The target was a DUF306 domain-containing protein from Tepidicaulis.

Target sequence: MKYAPLIAALFLLAACEPSASTENGADPSVLYEKKWLVTDVNGKPVSEESEAAFTFTESGRYGGNAGCNSLSGKAHFDGAEVRLDPGPMTKMACPDPFMAQEQAVIAALAATKTWEAEDGVLLFKDADGEPAIRFKAAPPAPASQSPYKDQ

Starting minibinder sequence: MKVSDNLEIYSFKLYKKDGERYVDVYLRYKGKFIVMRFVYLPDDPDSFTKPDKVVKDIVENLKFIVRND

Co-folded model of the target and the binder:
């Protein structure tokens, strides 16, 4: 009973296809052009009022709101490894808890060594494999974009 | 130097204070003249001797600000 399903599934062993996001290496293109809302830092939820969010670009940059100030820098992806080099950050004062949250976000980005993404969740982990910072993808843009991709 | 229709840079002032590197950016944003202060976090000892990279990095940050505003 060798089975035809497996022969057809040989083609469906496209699950083994190396086309995108293979098990052998994380593909950072799944992160690009999305707004990543910070949900947790060091395993603790951010406050409900938090506006912390980041974007990653194909040119190897990242930027966004660290909680109070705008931070940008360079993101270096190598398979499942990532290093986030900080660049300039604005220097304004915000009320607590946003200043403390910003410091925690900056420290977590600096501690980041690896990444994984699944189902609209992005997780950065430290050298010990512990959660450093966790994000959720913002809802997609309104339907005005949906038909454009077929053209 | 225009970054967008609503953000124009007039000048930069780079200085060090208490071991930190700062950039004050004199700009017009949404019709208002303001000074925006940055701390420059990269550990690059040449950054304030050859400021072109610092200025470029600041402009890129301002683009993220404009995009999100």

All structures and binding outcomes described here were computed rather than measured.

The first variant, Arg37→Glu/Phe38→Arg/Leu41→Tyr/Asp57→Glu, was strongly disfavored by the calculation relative to the starting design, which remained the incumbent. In the binder's fourth strand, Arg37 had made a backbone hydrogen bond with target Lys91, and Phe38 had covered target Pro88, Met89 and Thr90. Leu41, in the following loop, had lain against target Pro86 and Met89, while Asp57, in the helix, had formed a salt bridge with target Arg61. The variant could not be placed reliably. Putting a charge in place of the Phe38 ring was a plausible cause, but no edit was tested alone.

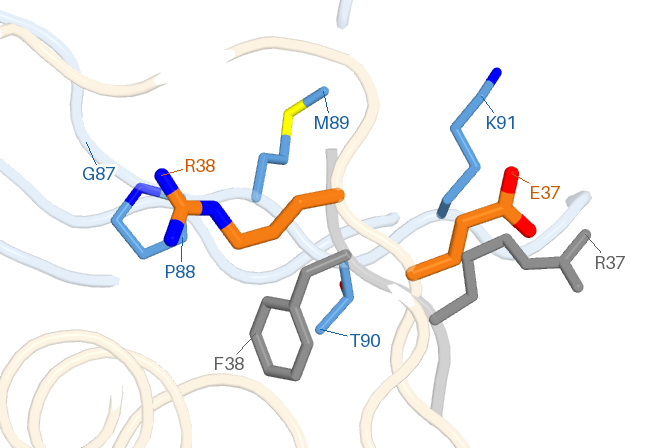
Phe38→Arg and Arg37→Glu laid onto the earlier pose beside target Gly87 through Lys91, with old side chains in gray, new ones in orange and target residues in blue. These views use one predicted model apiece and draw its polar contacts as dashes; the text follows the consensus of the predictions, so the two can differ.

Ile58→Val was computed to be favorable and was carried forward. This helix residue rested against target Pro88 both before and after the edit. Valine kept the branched, nonpolar character with one carbon fewer, which may have let the helix sit more comfortably over the proline ring, although the contacts did not reveal the difference.

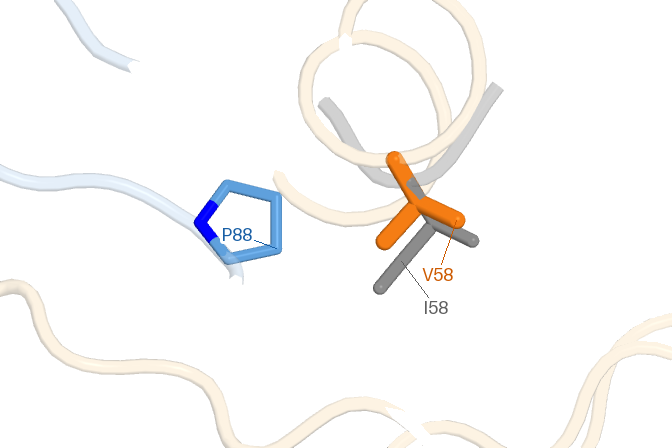
Ile58→Val beside target Pro88.

The calculation strongly disfavored Val35→Ile/Tyr40→Trp/Ser47→Ala/Phe64→Met. Binder positions 35 and 47 had no stable target contact in either form, and Trp40 met target Pro88 as the tyrosine had. In the helix, Phe64 had spanned target Thr55, Thr57, Arg61, Tyr62, Gly63 and Ser72, whereas methionine reached only Arg61, Tyr62 and Gly63. The binder also lost the backbone hydrogen bond from Leu41 to target Gly87, the packing of Asn61 against target Ser70, and a salt bridge from Arg67 to target Glu33. The smaller footprint at position 64 was suggestive, though any of the edits could have contributed.

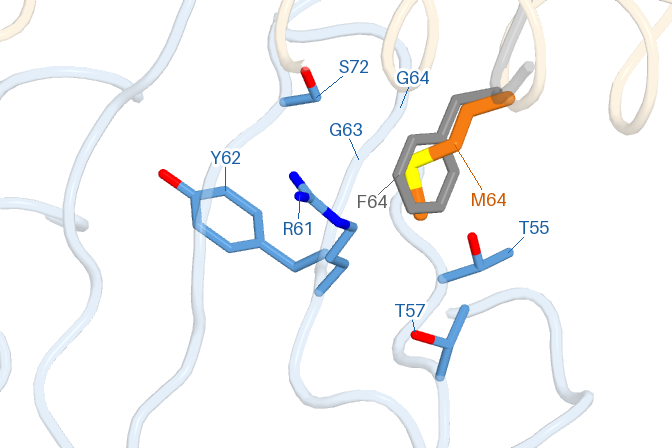
Phe64→Met among target Thr55, Thr57, Arg61, Tyr62, Gly63 and Ser72.

Phe64→Met alone was computed to be highly unfavorable, and no dependable pose emerged. This edit was therefore sufficient for a large loss, without showing that its earlier companions were harmless. Glycine has no side chain, so target Gly63 probably left a shallow hollow on the sheet that a flat aromatic ring filled better than a narrow, flexible methionine.

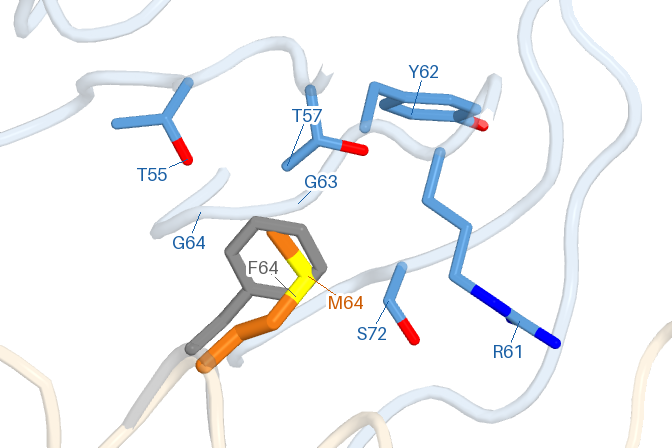
The single Phe64→Met edit, with target Thr55, Thr57, Arg61 through Gly64, and Ser72.

Glu60→Gln, also in the helix, was disfavored. Both side chains lay against target Arg61, so the main change was the removal of a negative charge. Although the glutamate had formed no salt bridge, it may have offered a looser attraction to the arginine that the neutral amide could not.

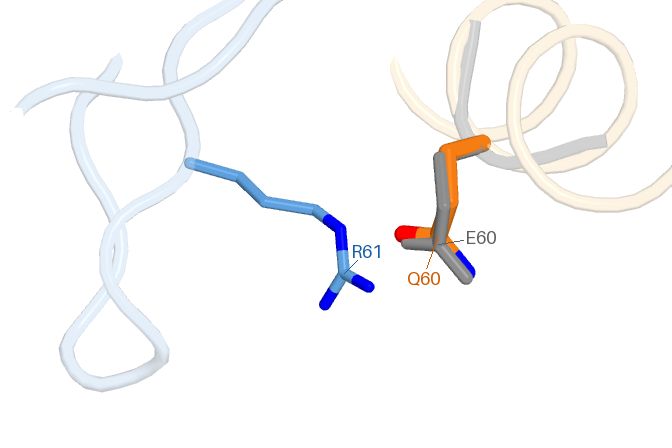
Glu60→Gln next to target Arg61.

Pro42→Leu left the prediction essentially unchanged and was not kept. In the loop after the binder's fourth strand, proline had sat against target Pro86 and Gly87, while leucine only grazed these residues and target Asp85. Packing appeared elsewhere, between binder Tyr40 and target Gly87 and between binder Asn61 and target Pro88, and may have offset the loss.

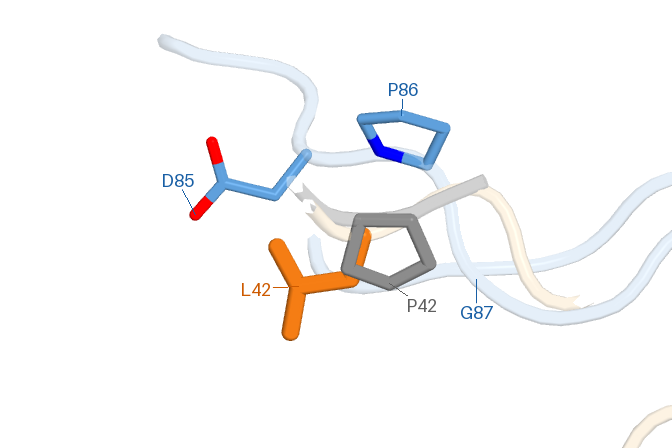
Pro42→Leu near target Asp85, Pro86 and Gly87.

Phe12→Leu/Val35→Arg/Pro51→Thr/Asn61→Phe was heavily disfavored by the calculation, and its placement on the target was uncertain. Of the edited residues, only Asn61 had been in steady contact. From the binder's helix it had hydrogen-bonded to the backbone of target Ser70 and Pro88 and to the side chains of target Ser70 and Ser72. A phenyl ring could make none of those bonds, which made this edit the leading suspect, though the others might have disturbed the binder's own fold.

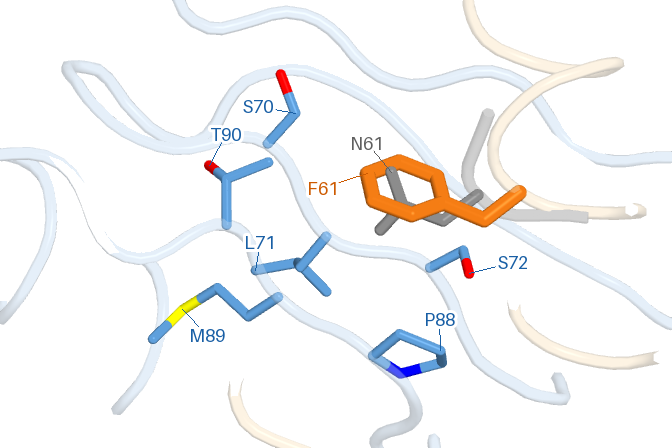
Asn61→Phe with target Ser70 through Ser72 and Pro88 through Thr90.

Tyr22→Glu, in the third strand, was computed to be very unfavorable. The tyrosine had packed against target Lys91, and the glutamate formed a salt bridge with it instead. Meanwhile binder Leu41 lost its packing on target Pro86, and binder Pro42 came away from target Pro86 and Gly87. The charge pair was apparently a poor substitute for a ring lying along the lysine, perhaps because that ring also helped to align the binder's sheet.

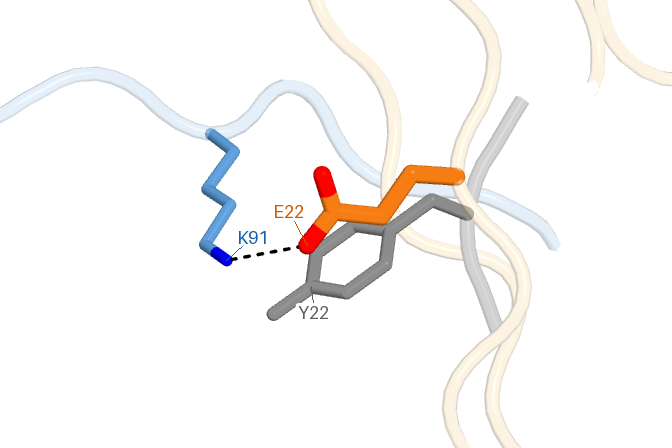
Tyr22→Glu beside target Lys91.

The calculation favored Lys53→Gln, which joined Val58 in the incumbent. The lysine had held a positive charge on the binder's helix close to target Lys74, whereas glutamine only brushed target Lys74 and Arg61. The pose shifted, and binder Arg37 stopped packing against target Lys91. With no substantial new contact, relief of charge repulsion was the likeliest explanation.

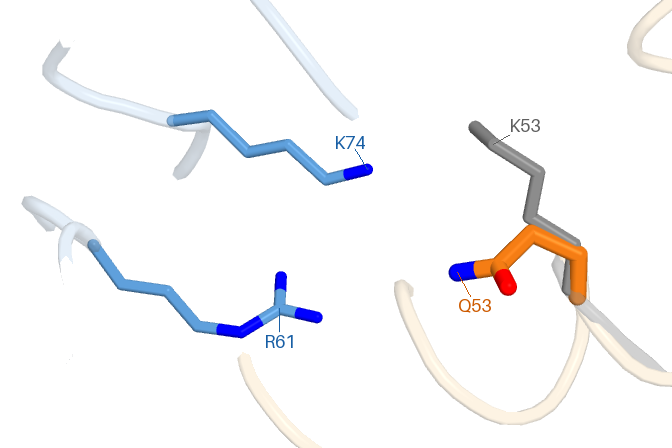
Lys53→Gln near target Arg61 and Lys74.

Lys16→Arg was computed to be about neutral, and the incumbent stood. This second-strand position had no lasting contact with the target in either form, and the edit preserved its positive charge.

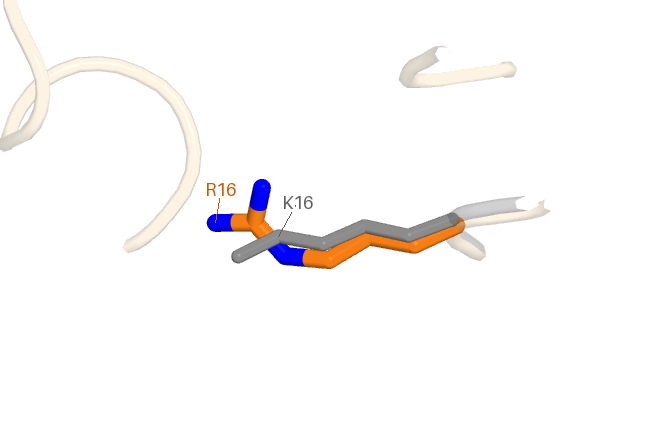
Lys16→Arg, with no target residue close enough to be drawn.

Asp43→Tyr was strongly disfavored. The aspartate, in the binder's loop, had made no steady contact, while the tyrosine reached target Pro86 and Ala110. The pose shifted, with binder Tyr40 gaining contact with target Gly87 and binder Pro42 losing its hold on target Pro86 and Gly87. In this setting, the new ring seemed to gain its contacts at the expense of the neighboring binder proline.

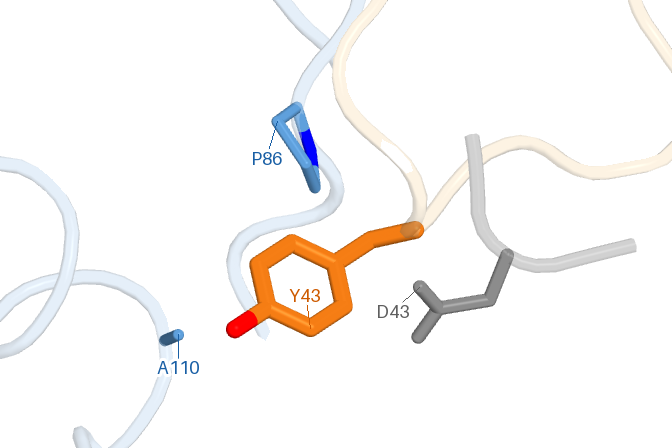
Asp43→Tyr with target Pro86 and Ala110.

The calculation was largely indifferent to Ile9→Val, which was not retained. Neither side chain engaged the target from this site in the second strand, and the binder appeared to tolerate the slightly smaller residue.

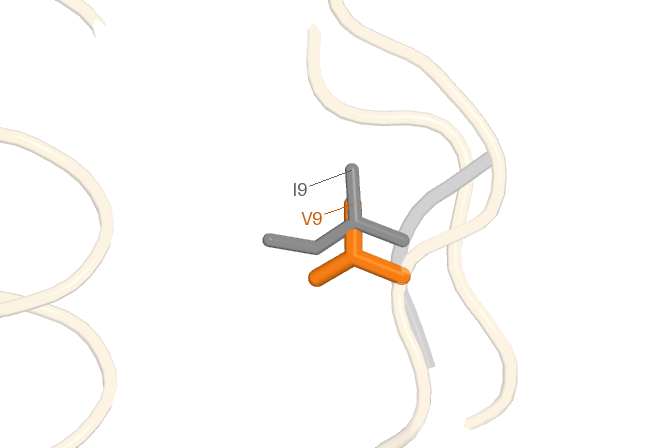
Ile9→Val, with no target residue within drawing range.

Lys50→Asn was computed to be unfavorable. This loop residue had no stable target contact before or after the edit, so the contacts did not explain the result. Removing a positive charge from the binder was evidently not helpful everywhere.

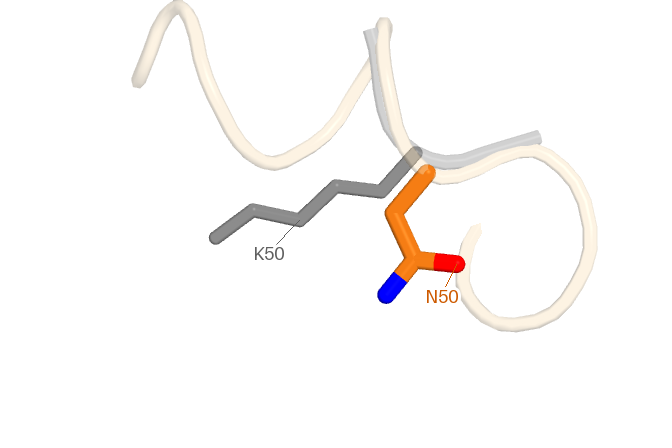
Lys50→Asn, with no target residue near enough to show.

Val39→Met, in the fourth strand, was disfavored by a wide margin. The backbone hydrogen bond to target Met89 survived, but the side chain left Met89 and lay against target Lys91 instead. Valine's short, branched shape suits a strand and probably held it snugly against the target methionine, a fit that the longer side chain did not reproduce.

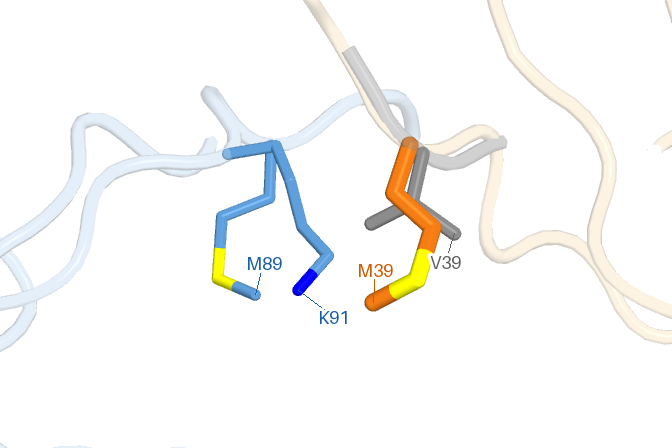
Val39→Met with target Met89 and Lys91.

Arg37→Asn/Pro42→Ala/Asp43→Tyr/Thr49→Lys was favored by the calculation, and all four edits entered the incumbent. Asn37 kept the backbone hydrogen bond to target Lys91, Ala42 only skimmed target Pro86 and Gly87, Tyr43 settled against target Asp85 and Pro86, and Lys49 made no steady contact. The pose shifted, adding packing from binder Val39, Tyr40 and Asn61 onto target Lys91, Gly87 and Pro88, respectively. Since Asp43→Tyr alone had been strongly disfavored, its surroundings evidently mattered. Replacing the rigid Pro42 may have freed the loop to seat the tyrosine differently, but no single edit could be credited.

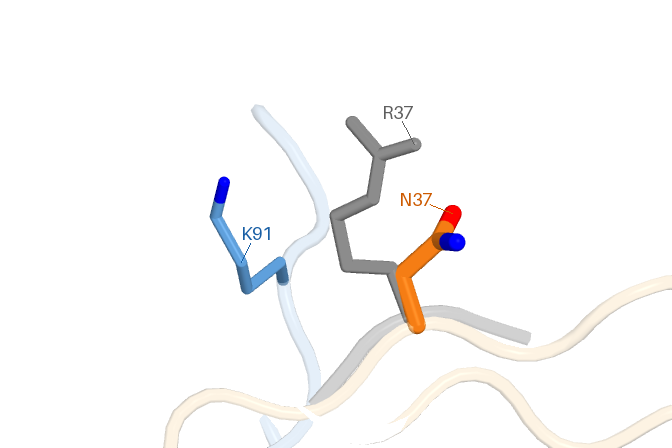
Arg37→Asn beside target Lys91.

Asn61→Tyr was computed to be highly unfavorable against the new incumbent. The binder's asparagine had linked target Ser70, Ser72 and Pro88 through hydrogen bonds, and with tyrosine no reliable pose was found. The ring was probably too large for this junction between target strands, and its distant hydroxyl could not stand in for a compact amide.

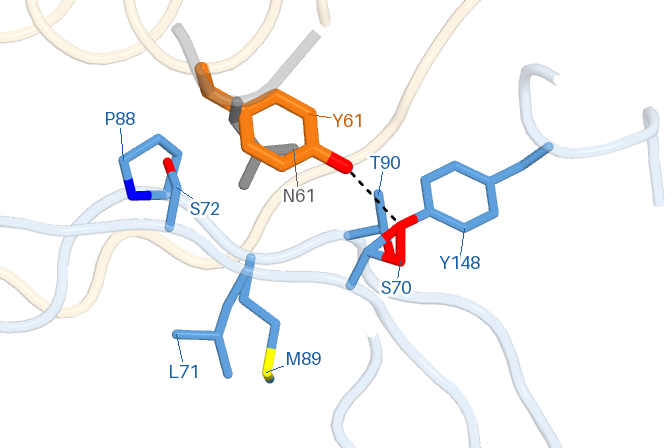
Asn61→Tyr with target Ser70 through Ser72, Pro88 through Thr90, and Tyr148.

Asn61→Met was also strongly disfavored. Methionine packed against target Ser70, Leu71, Ser72 and Pro88 but made none of the asparagine's hydrogen bonds. Packing was also lost between binder Met36 and target Thr90 and between binder Asp57 and target Pro88. Because even a flexible side chain that occupied the site fared badly, the position appeared to depend on well-placed polar groups as well as size.

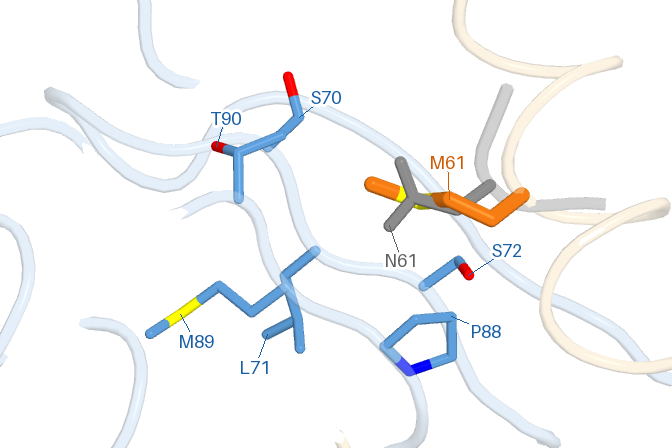
Asn61→Met among target Ser70, Leu71, Ser72 and Pro88 through Thr90.

The calculation heavily disfavored Tyr40→Pro. The tyrosine had rested on target Gly87 and Pro88, and the variant had no trustworthy pose. Proline removed the aromatic ring and a backbone NH, and it likely distorted the strand between binder Val39 and Leu41, both of which had hydrogen-bonded to the target backbone.

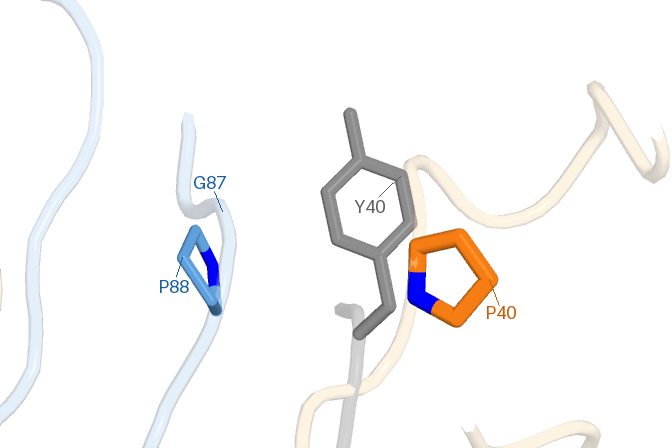
Tyr40→Pro laid onto the earlier pose beside target Gly87 and Pro88.

The best design overall carried Arg37→Asn/Pro42→Ala/Asp43→Tyr/Thr49→Lys/Lys53→Gln/Ile58→Val. It was computed to be far more favorable than the starting design, and its interface was predicted with confidence.

Final sequence: MKVSDNLEIYSFKLYKKDGERYVDVYLRYKGKFIVMNFVYLAYDPDSFKKPDQVVKDVVENLKFIVRND

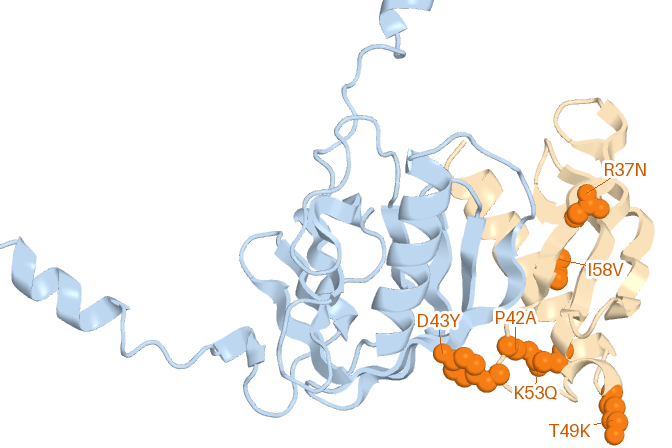
The whole final complex, with the target in pale blue, the binder in pale orange and side chains that differ from the start as orange spheres.

The predictions favored a binder that paired a strand with the target's Gly87 to Lys91 segment and laid a helix across the adjoining sheet. Binder positions 37, 39 and 41 supplied the backbone hydrogen bonds. Around them, the preferred design had a compact valine at 39 against target Met89, aromatic rings at 38 and 40 around target Pro88, leucine at 41 against target Pro86, and tyrosine at 22 along target Lys91. Tyrosine at binder position 43 was favored only in the combination with Asn37, Ala42 and Lys49.

On the binder's helix, the clearest predicted preferences were asparagine at 61, for its hydrogen bonds to target Ser70, Ser72 and Pro88, and phenylalanine at 64, over target Gly63. The calculation also preferred valine to isoleucine at 58 and neutral glutamine to lysine at 53, near target Lys74. Acidic residues at binder positions 57 and 60 faced target Arg61, although only the charge at 60 was tested alone. The single edits to avoid at the interface, by these predictions, were bulky or nonpolar replacements at binder position 61, methionine at 39 or 64, proline at 40, glutamate at 22, glutamine at 60 and an unaccompanied tyrosine at 43.